# Reading a Greasy Helical Groove: A Minibinder Against Isopropylmalate Synthase

The target was isopropylmalate synthase from Bacillales, an enzyme of leucine biosynthesis; the chain used here may be only one domain of it. Its binding site posed a mixed chemical problem. Leucines, methionines and phenylalanines from several helices formed a broad greasy surface, which rewards close-fitting nonpolar side chains. Around it stood charged residues, both basic and acidic, and stretches of backbone able to hydrogen-bond. A binder had to cover the grease without burying unpaired charge, and satisfy the polar rim.

Target sequence: MNQMELVRFFMSASDADIQRFMRKKTGIELSLQEIQQLRPLLAGANMSWLLSGVPKDVLKRVDKVIGKEKRKQLMNLLN

The starting binder was a 67-residue, three-helix minibinder. Its third helix supplied most of the modelled contacts, and its first two helices added a smaller set around the target's Leu6 and Leu50.

Starting binder sequence: MTIFEELSLMINRVKDEGLAEYFRKALTIRKKRLENAEKNGDSDETIYQIKMTIVYLKIMLYAALSN

Co-folded model of the target and the binder:
């Protein structure tokens, strides 16, 4: 039952819980609408993302949702 | 084999070593790949994909540590 628990967290948590998680852990403010649009992209997540990286088509969809400013904020996680 | 079966097998293996430990090892590998890609002058698109994969892994690591 603990298999895929991380995917379950993102798929089963409320939008507000995800918003709070992201703000607390990354400092990034995602709107509830952005979270609603990002959830379907996680539904396609699988172990190949760990091995081959996030697919380019998924990244393009994420960019359309969050925009250039939040993309820059995400880059702070590299540090 | 289906994607779900593949994922289940890998998650079962990772449970023995710790899920957070798996993500930390993956992050080390991807950070090294980023260093090499930047040194080699790889395309902006390639560098962006590596960077966003690191971001994804960090978020997954944060979630793993919060469970």
């Amino acid at each position: 039952m603990n298999q895929m628990e991380l995917v379950r967290f993102f798929m089963s948590a409320s939008d507000a819980d995800i918003q709070r998680f992201m703000r607390k852990k990354t400092g990034i403010e995602l709107s509830l609408q952005e979270i609603q649009q990002l959830r379907p992209l996680l539904a396609g997540a699988n172990m190949s993302w760990l091995l081959s990286g996030v697919p380019k088509d998924v990244l393009k969809r994420v960019d359309k949702v969050i925009g250039k400013e939040k993309r820059k904020q995400l880059m702070n996680l590299l540090n | 084999m289906t994607i779900f079966e593949e994922l289940s097998l890998m998650i079962n293996r990772v449970k023995d070593e710790g899920l957070a430990e798996y993500f930390r090892k993956a992050l080390t590998i991807r950070k090294k790949r980023l260093e090499n890609a930047e040194k080699n002058g790889d395309s902006d698109e390639t560098i962006y994909q590596i960077k966003m994969t690191i971001v994804y892994l960090k978020i997954m690591l944060y979630a793993a540590l919060s469970n």

Every structure described here, and every gain, loss or neutral result, is a computational estimate and not a laboratory measurement. Each variant was compared with the running best, which at first was the starting design. Mutations such as Q49N are always in the binder.

## L7V + Q49N

The first variant combined L7V on helix 1 with Q49N on helix 3, and was computed to be strongly unfavorable. Leu7 had no steady target contact. Gln49 had more to lose: its side chain hydrogen-bonded to the backbone of the target's Val54 and lay against Lys56 and Leu59. The model gave no reliable placement for the variant, so its new contacts are unknown. Asn carries the same amide on a shorter chain, and may not have reached as far. The pair was not carried forward.

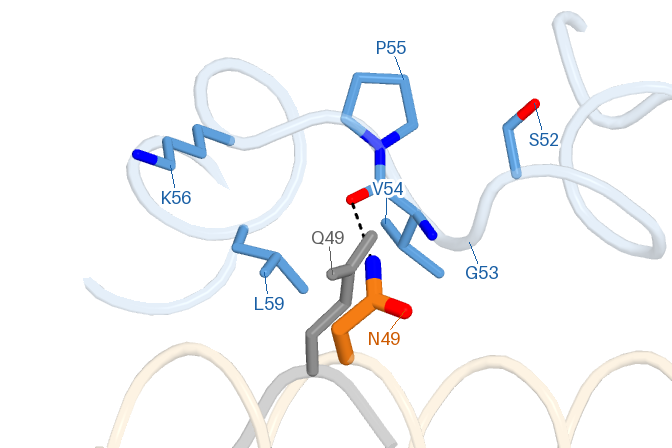
Close-up of Q49N, with the old side chain in gray, the new one in orange and target residues including Val54, Lys56 and Leu59 in blue. Dashes in these pictures mark polar contacts in a single prediction; the text counts only contacts that most of the models share.

## I11V + L57R

Here I11V on helix 1 was joined to L57R on helix 3. Computed binding went down by a large margin, and the running best stayed as it was. Ile11 had rested on the target's Gln3, while Leu57 had only grazed Leu50. Again the variant could not be placed with confidence. A likely contributor was Arg57, which would bring a positive charge toward a nonpolar leucine, but this variant alone could not separate the two mutations.

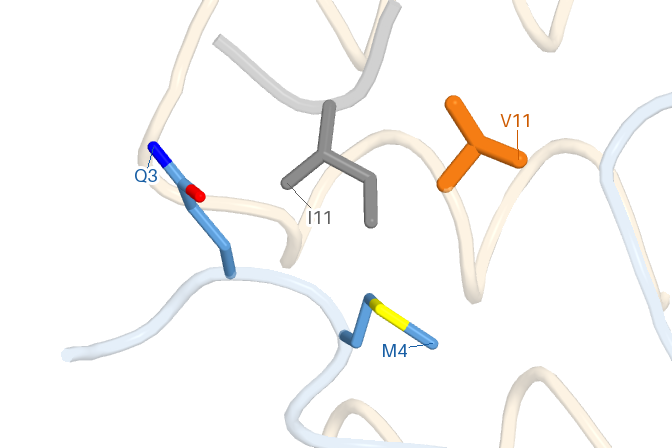
Close-up of I11V, laid onto the earlier design's pose, with the target's Gln3 and Met4.

## M52H + I54L

Two helix 3 residues changed together, M52H and I54L, and the result was computed to be far less favorable than the running best, which was kept. Met52 had filled a pocket lined by the target's Leu59, Leu74 and Met75, and Ile54 had touched Leu78. No dependable pose emerged for the variant. His is more polar than Met, which probably suited those nonpolar neighbors poorly. Ile to Leu is a gentler change, though its share of the loss remained unresolved.

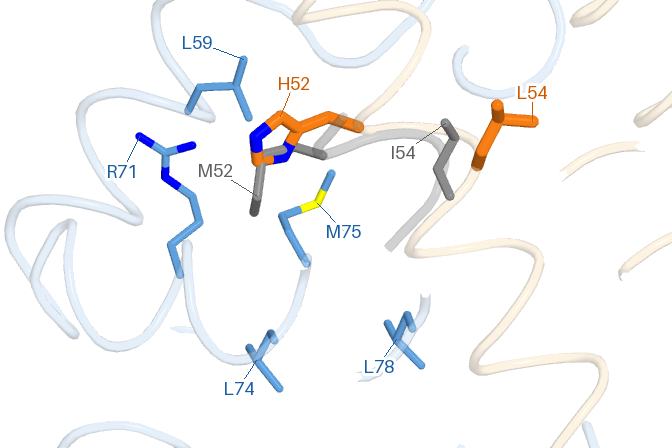
Close-up of M52H and I54L, with the target's Leu59, Leu74, Met75 and Leu78.

## Q49M

Q49M returned to helix 3 as a single mutation. It was computed to be strongly unfavorable and was set aside. The running best still had Gln49 hydrogen-bonded to the backbone of the target's Val54, beside Lys56 and Leu59. Met has similar length but no amide, so it could not make that side-chain hydrogen bond. This is the probable reason for the loss, although the variant had no trustworthy pose in which to check it.

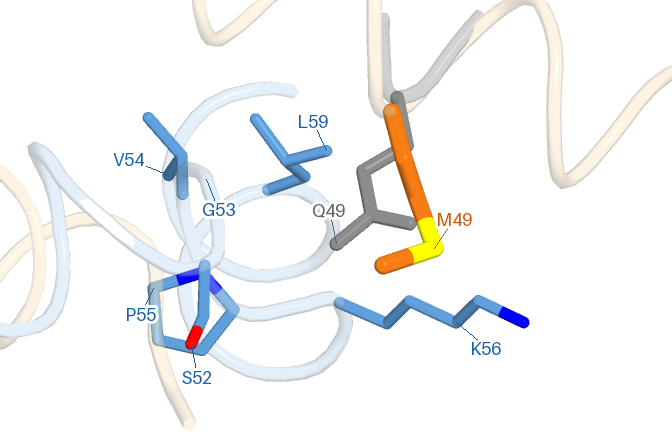
Close-up of Q49M, laid onto the earlier design's pose, with the target's Val54, Lys56 and Leu59.

## I59G

I59G removed an entire side chain from helix 3. Computed binding probably went down, an estimate that carried some doubt, and the running best was retained. Ile59 had sat among the target's Phe10, Met22 and Leu77. Gly has no side chain to cover these nonpolar residues, which plausibly left a gap. Gly also tends to loosen helices. The interface could not be modelled confidently after the change.

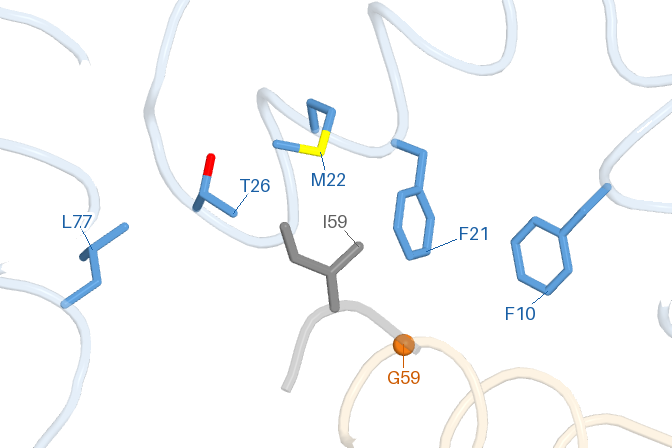
Close-up of I59G, with the target's Phe10, Met22 and Leu77.

## Y22F + K58L

This variant paired Y22F on helix 2 with K58L on helix 3. It was computed to be favorable, and both mutations were carried forward. Tyr22 had touched only the target's Leu50; Phe22 reached Met47, Leu50 and Leu51. Lys58 gave up its hydrogen bond to the backbone of Leu77, and Leu58 lay instead against the target's Phe21 and Lys25. The binder also moved, bringing Ile3 onto Leu78, Phe23 onto Met47 and the binder's own Lys25 onto Leu51. Losing a hydroxyl may have suited the greasy patch around residue 22, but the gain belonged to the pair.

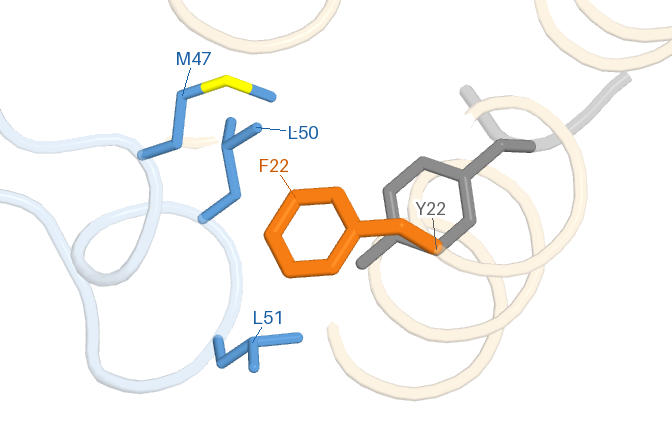
Close-up of Y22F, with the old binder laid onto the new pose and the target's Met47, Leu50 and Leu51.

## Y48R + A64V

Y48R and A64V, both on helix 3, were tested together and computed to be far worse than the running best, which did not change. Tyr48 had hydrogen-bonded to the target's Asp63 and also lay against Arg71, Leu74 and Met75. Ala64 had made only light contact with Met1 and Leu6. Arg could in principle pair with Asp63, but it would also bring like charge toward Arg71, a plausible source of trouble. With no secure pose, the effects of the two mutations could not be told apart.

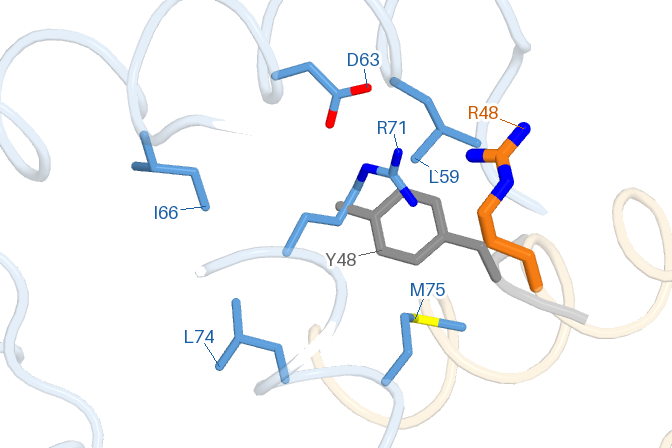
Close-up of Y48R, with the target's Asp63, Arg71, Leu74 and Met75.

## L57R

L57R now appeared alone, and computed binding again went down sharply. Leu57 was kept. In the running best it rested against the target's Leu50, a purely nonpolar contact. Arg would place a charge there with no recorded partner, which probably cost more than its longer chain could repay. The variant had no convincing pose, but this test showed that L57R was predicted to be harmful without I11V beside it.

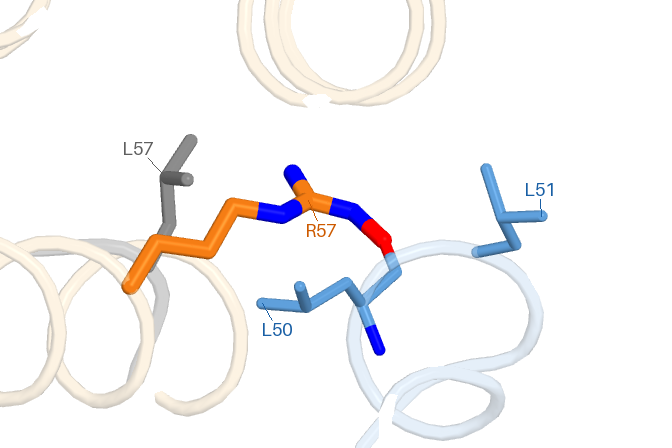
Close-up of L57R, with the target's Leu50 and Leu51.

## E45R

At the start of helix 3, E45R reversed a charge. It was computed to be unfavorable, a plain loss, and Glu45 stayed. Glu45 had come only lightly near the target's Arg71, whereas Arg45 put a second positive charge close to it. Repulsion is the likely explanation. Nearby, Gln49 lost its contact with Lys56, and Ile54 lost its contact with Leu78.

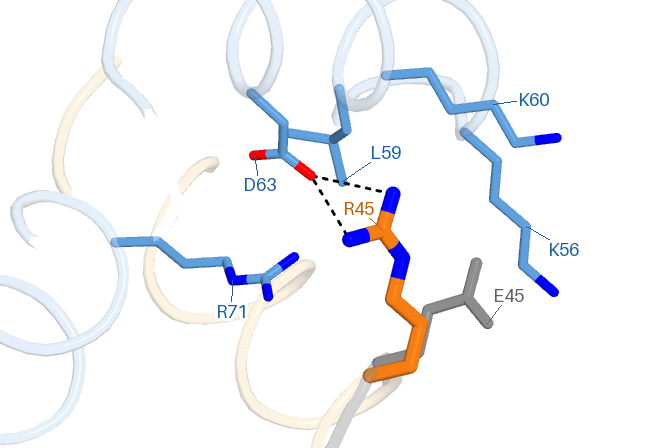
Close-up of E45R, with the target's Lys56, Lys60, Asp63 and Arg71.

## F23Y + K51Y

F23Y on helix 2 and K51Y on helix 3 were introduced together. The variant was computed to be strongly unfavorable and was not adopted. Phe23 had covered the target's Met47 and Leu50, while Lys51 had hydrogen-bonded to the backbone of Met75 and touched Met75 and Leu78. One reasonable inference is that Tyr23 brought an unwanted hydroxyl into a nonpolar patch. Tyr51 may have mattered as much, and without a reliable pose the two could not be separated.

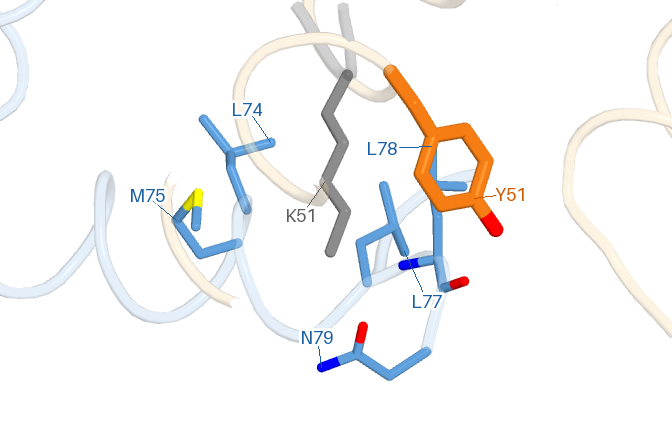
Close-up of K51Y, laid onto the earlier design's pose, with the target's Leu74, Met75 and Leu78.

## R30Q

R30Q replaced a charged side chain on helix 2 with a neutral amide. Computed binding went up, and Gln30 joined the running best. Arg30 had hydrogen-bonded to the backbone of the target's Leu51; Gln30 did so with the backbone of both Leu50 and Leu51. The polar role therefore survived without the positive charge, which apparently was not needed here. One contact was lost elsewhere, between Met60 and Phe10.

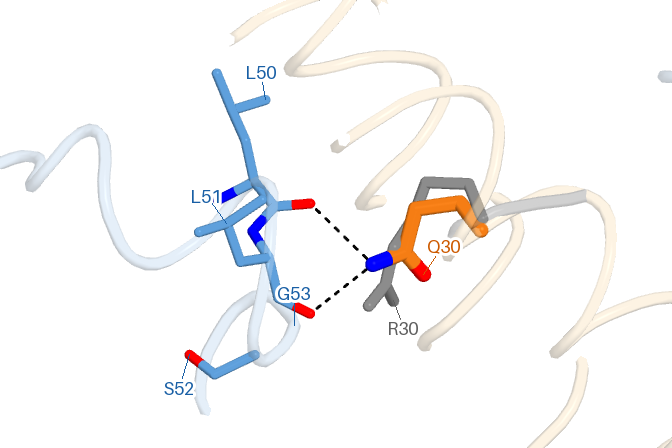
Close-up of R30Q, with the target's Leu50, Leu51, Ser52 and Gly53.

## Y62L

Near the end of helix 3, Y62L exchanged an aromatic ring for a smaller nonpolar side chain. It was computed to be favorable and was carried forward. Tyr62 had lain on the target's Phe21, while Leu62 touched Phe21, Lys25 and Thr26 only lightly. Elsewhere, Asp16 gained contact with Asn2, and Leu19 with Asn2 and Gln3. Against that, Glu6 lost a salt bridge with the target's Lys25, and Asp44 and Ile47 lost contact with Met75. These mixed changes do not clearly explain the gain.

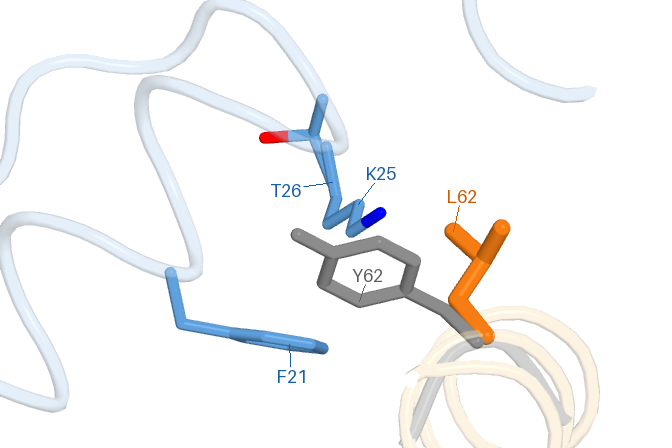
Close-up of Y62L, with the old binder laid onto the new pose and the target's Phe21, Lys25 and Thr26.

## A63V

A63V added bulk to a small helix 3 residue. The variant was computed to be unfavorable, and Ala63 was retained. Ala63 had nestled against the target's Phe10 and Phe21. In the variant the binder took up a different pose, with Val63 against Leu38, Arg39 and Leu42. Perhaps the original site had too little room for the larger side chain.

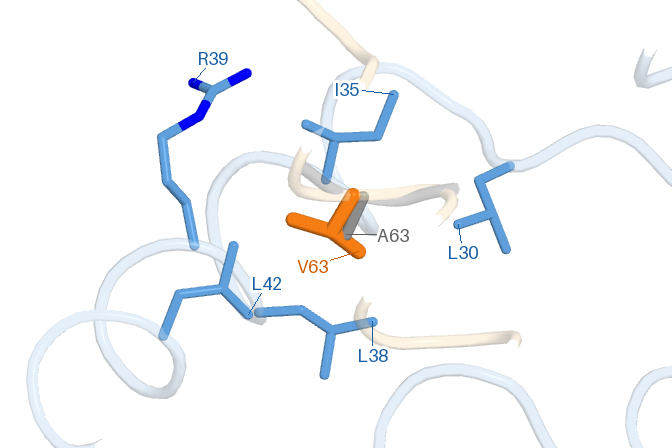
Close-up of A63V, with the old binder laid onto the new pose and the target's Leu38, Arg39 and Leu42.

## M52F

M52F tested a large aromatic residue in the pocket on helix 3. Computed binding went down by a wide margin, so Met52 remained. Met52 had touched the target's Leu59, Leu74 and Met75. Phe52 kept the first two, lost Met75, and added Val54 and Val62. Around it, Phe23 exchanged Leu50 for Leu6, and Asp16 and Leu19 let go of Asn2. A stiff ring may fit less easily than a flexible Met chain, but the contacts alone do not account for so large a drop.

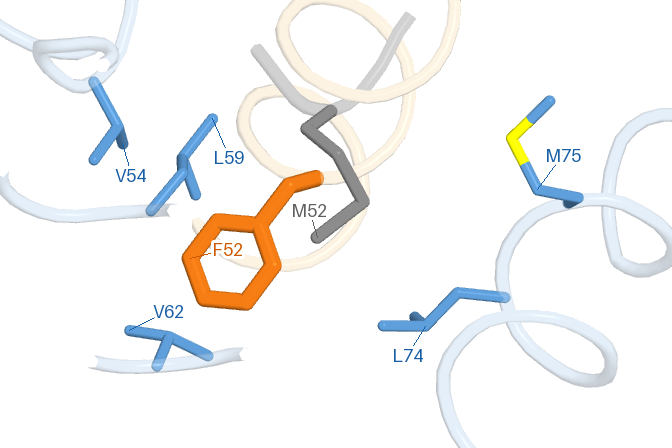
Close-up of M52F, with the target's Val54, Leu59, Val62, Leu74 and Met75.

## K32S + L58K

K32S on helix 2 accompanied L58K on helix 3, which restored the starting residue at 58. The variant was computed to be favorable, and both mutations entered the running best. Residue 32 had no steady target contact before or after. Lys58 kept Leu58's contact with the target's Leu77 and added a hydrogen bond to that residue's backbone, a plausible benefit. Ile59 also gained Leu77, and Leu62 settled against Phe21 and the target's Lys25. Still, K32S was never tested apart.

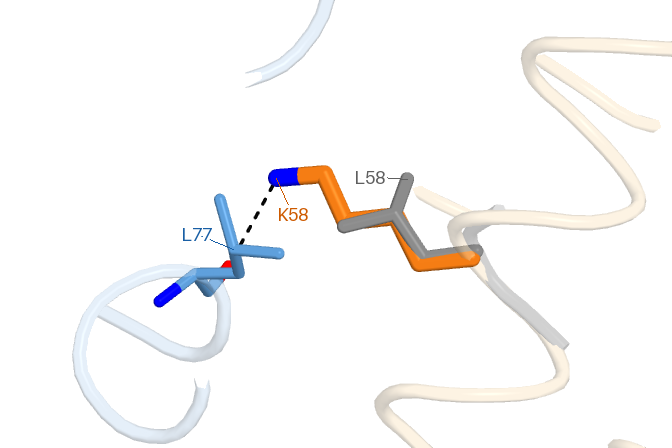
Close-up of L58K, with the target's Leu77.

## Y48A + M52F

Y48A was combined with M52F, already seen alone. The pair was computed to be far less favorable than the running best, and neither mutation was kept. Tyr48 had hydrogen-bonded to the target's Asp63 and touched Arg71 and Met75; Ala can offer neither the hydroxyl nor the ring. Met52 had again occupied its pocket of Leu59, Leu74 and Met75. No firm pose was obtained, and since M52F was predicted to be harmful by itself, the cost of Y48A remained uncertain.

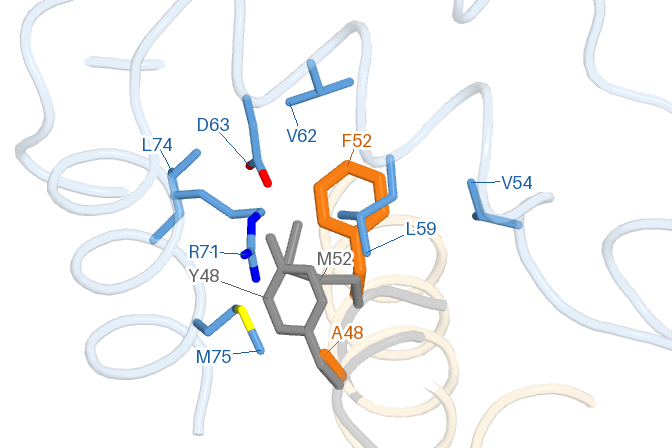
Close-up of Y48A and M52F, with the target's Leu59, Asp63, Arg71, Leu74 and Met75.

## L19M + A64V

L19M on helix 2 and A64V on helix 3 changed two nonpolar residues for other nonpolar ones. Computed binding nevertheless fell greatly, and both original residues stayed. Leu19 had touched the target's Asn2, Gln3 and Leu6, but Met19 lay on Met1 instead. Val64 lost Ala64's contact with Leu6. New hydrogen bonds from Gln49 to the backbone of Ser52, and from Lys58 to that of Leu78, did not offset the change. Shape may have mattered more than polarity here, though the blame cannot be divided.

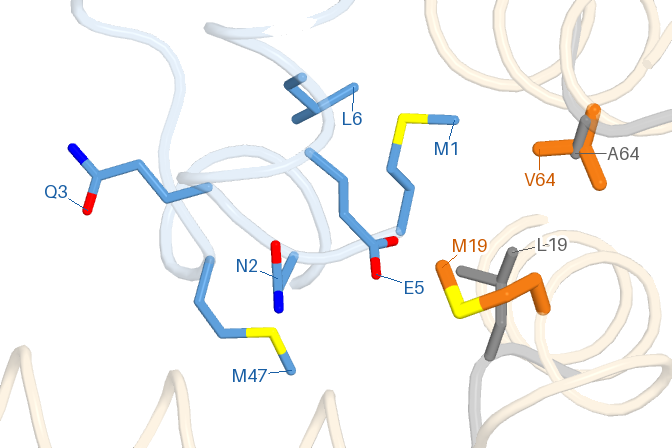
Close-up of L19M and A64V, with the target's Met1, Asn2, Gln3 and Leu6.

## L19H + M52G

L19H on helix 2 was joined to M52G on helix 3. The variant was computed to be strongly unfavorable, and the running best stood. His19 left Asn2, Gln3 and Leu6 for Met1, while Gly52 retained only faint contact with the target's Val54 and Leu59. The binder shifted, and although Phe23 gained Gln3 and Leu6, Ile3 lost Leu78 and Phe22 lost Met47. The missing side chain at 52 probably left nonpolar surface uncovered, but the share due to L19H is unknown.

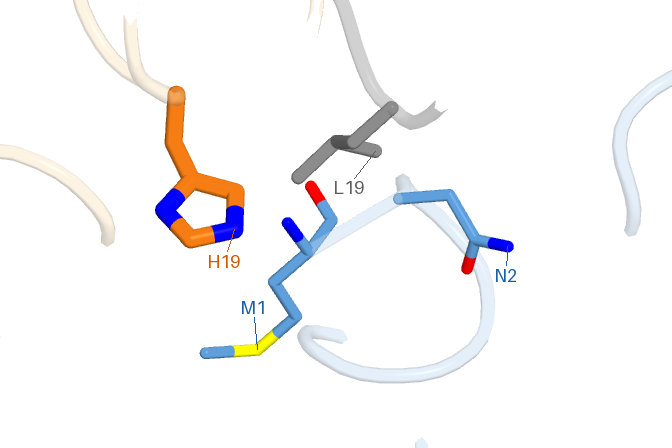
Close-up of L19H, with the old binder laid onto the new pose and the target's Met1 and Asn2.

## The final design

The overall best was the variant that introduced K32S + L58K. Relative to the start it carried Y22F, R30Q, K32S and Y62L, with Lys58 back in place. It was computed to be far more favorable than the starting design, with a confidently modelled interface. Whether it binds in reality is unknown.

Final binder sequence: MTIFEELSLMINRVKDEGLAEFFRKALTIQKSRLENAEKNGDSDETIYQIKMTIVYLKIMLLAALSN

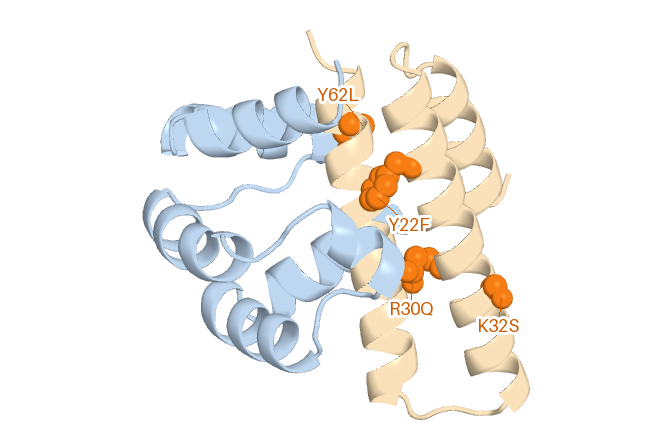
The whole final complex, with the target in pale blue, the binder in pale orange, and the side chains that differ from the start as orange spheres.

## What this target wants from a binder

The predictions favor a third helix that carries most of the interface. At its center, Met52 fills the pocket of the target's Leu59, Leu74 and Met75. Phe was computed to be harmful there on its own, and His and Gly fared badly in combinations. Ile59 should stay a substantial nonpolar residue, Leu57 should stay uncharged, and Ala63 should stay small.

Polar side chains earn their place where they have a partner. Gln49 appears to need both its amide and its length to serve the backbone of Val54, although the evidence on length came from a paired variant. Tyr48 meets Asp63 beside Arg71, and both of its replacements did poorly in company. Glu45 suits a basic neighborhood, and in the final model it formed a salt bridge with the target's Lys60; Arg there is best avoided. Lys58 can hydrogen-bond to the backbone of Leu77, but Leu58 also appeared in improved designs, so Lys is a preference and not a requirement.

On helix 2, the predictions favor nonpolar residues at 19, 22 and 23, facing the target's Leu6, Met47, Leu50 and Leu51. Leu19 and Phe23 were tested only in pairs, so advice to keep them is tentative. A neutral Gln at 30 serves the backbone of Leu50 and Leu51 well. In general, avoid charge against the leucines, like charge beside Arg71, and gaps or excess bulk where the helices meet.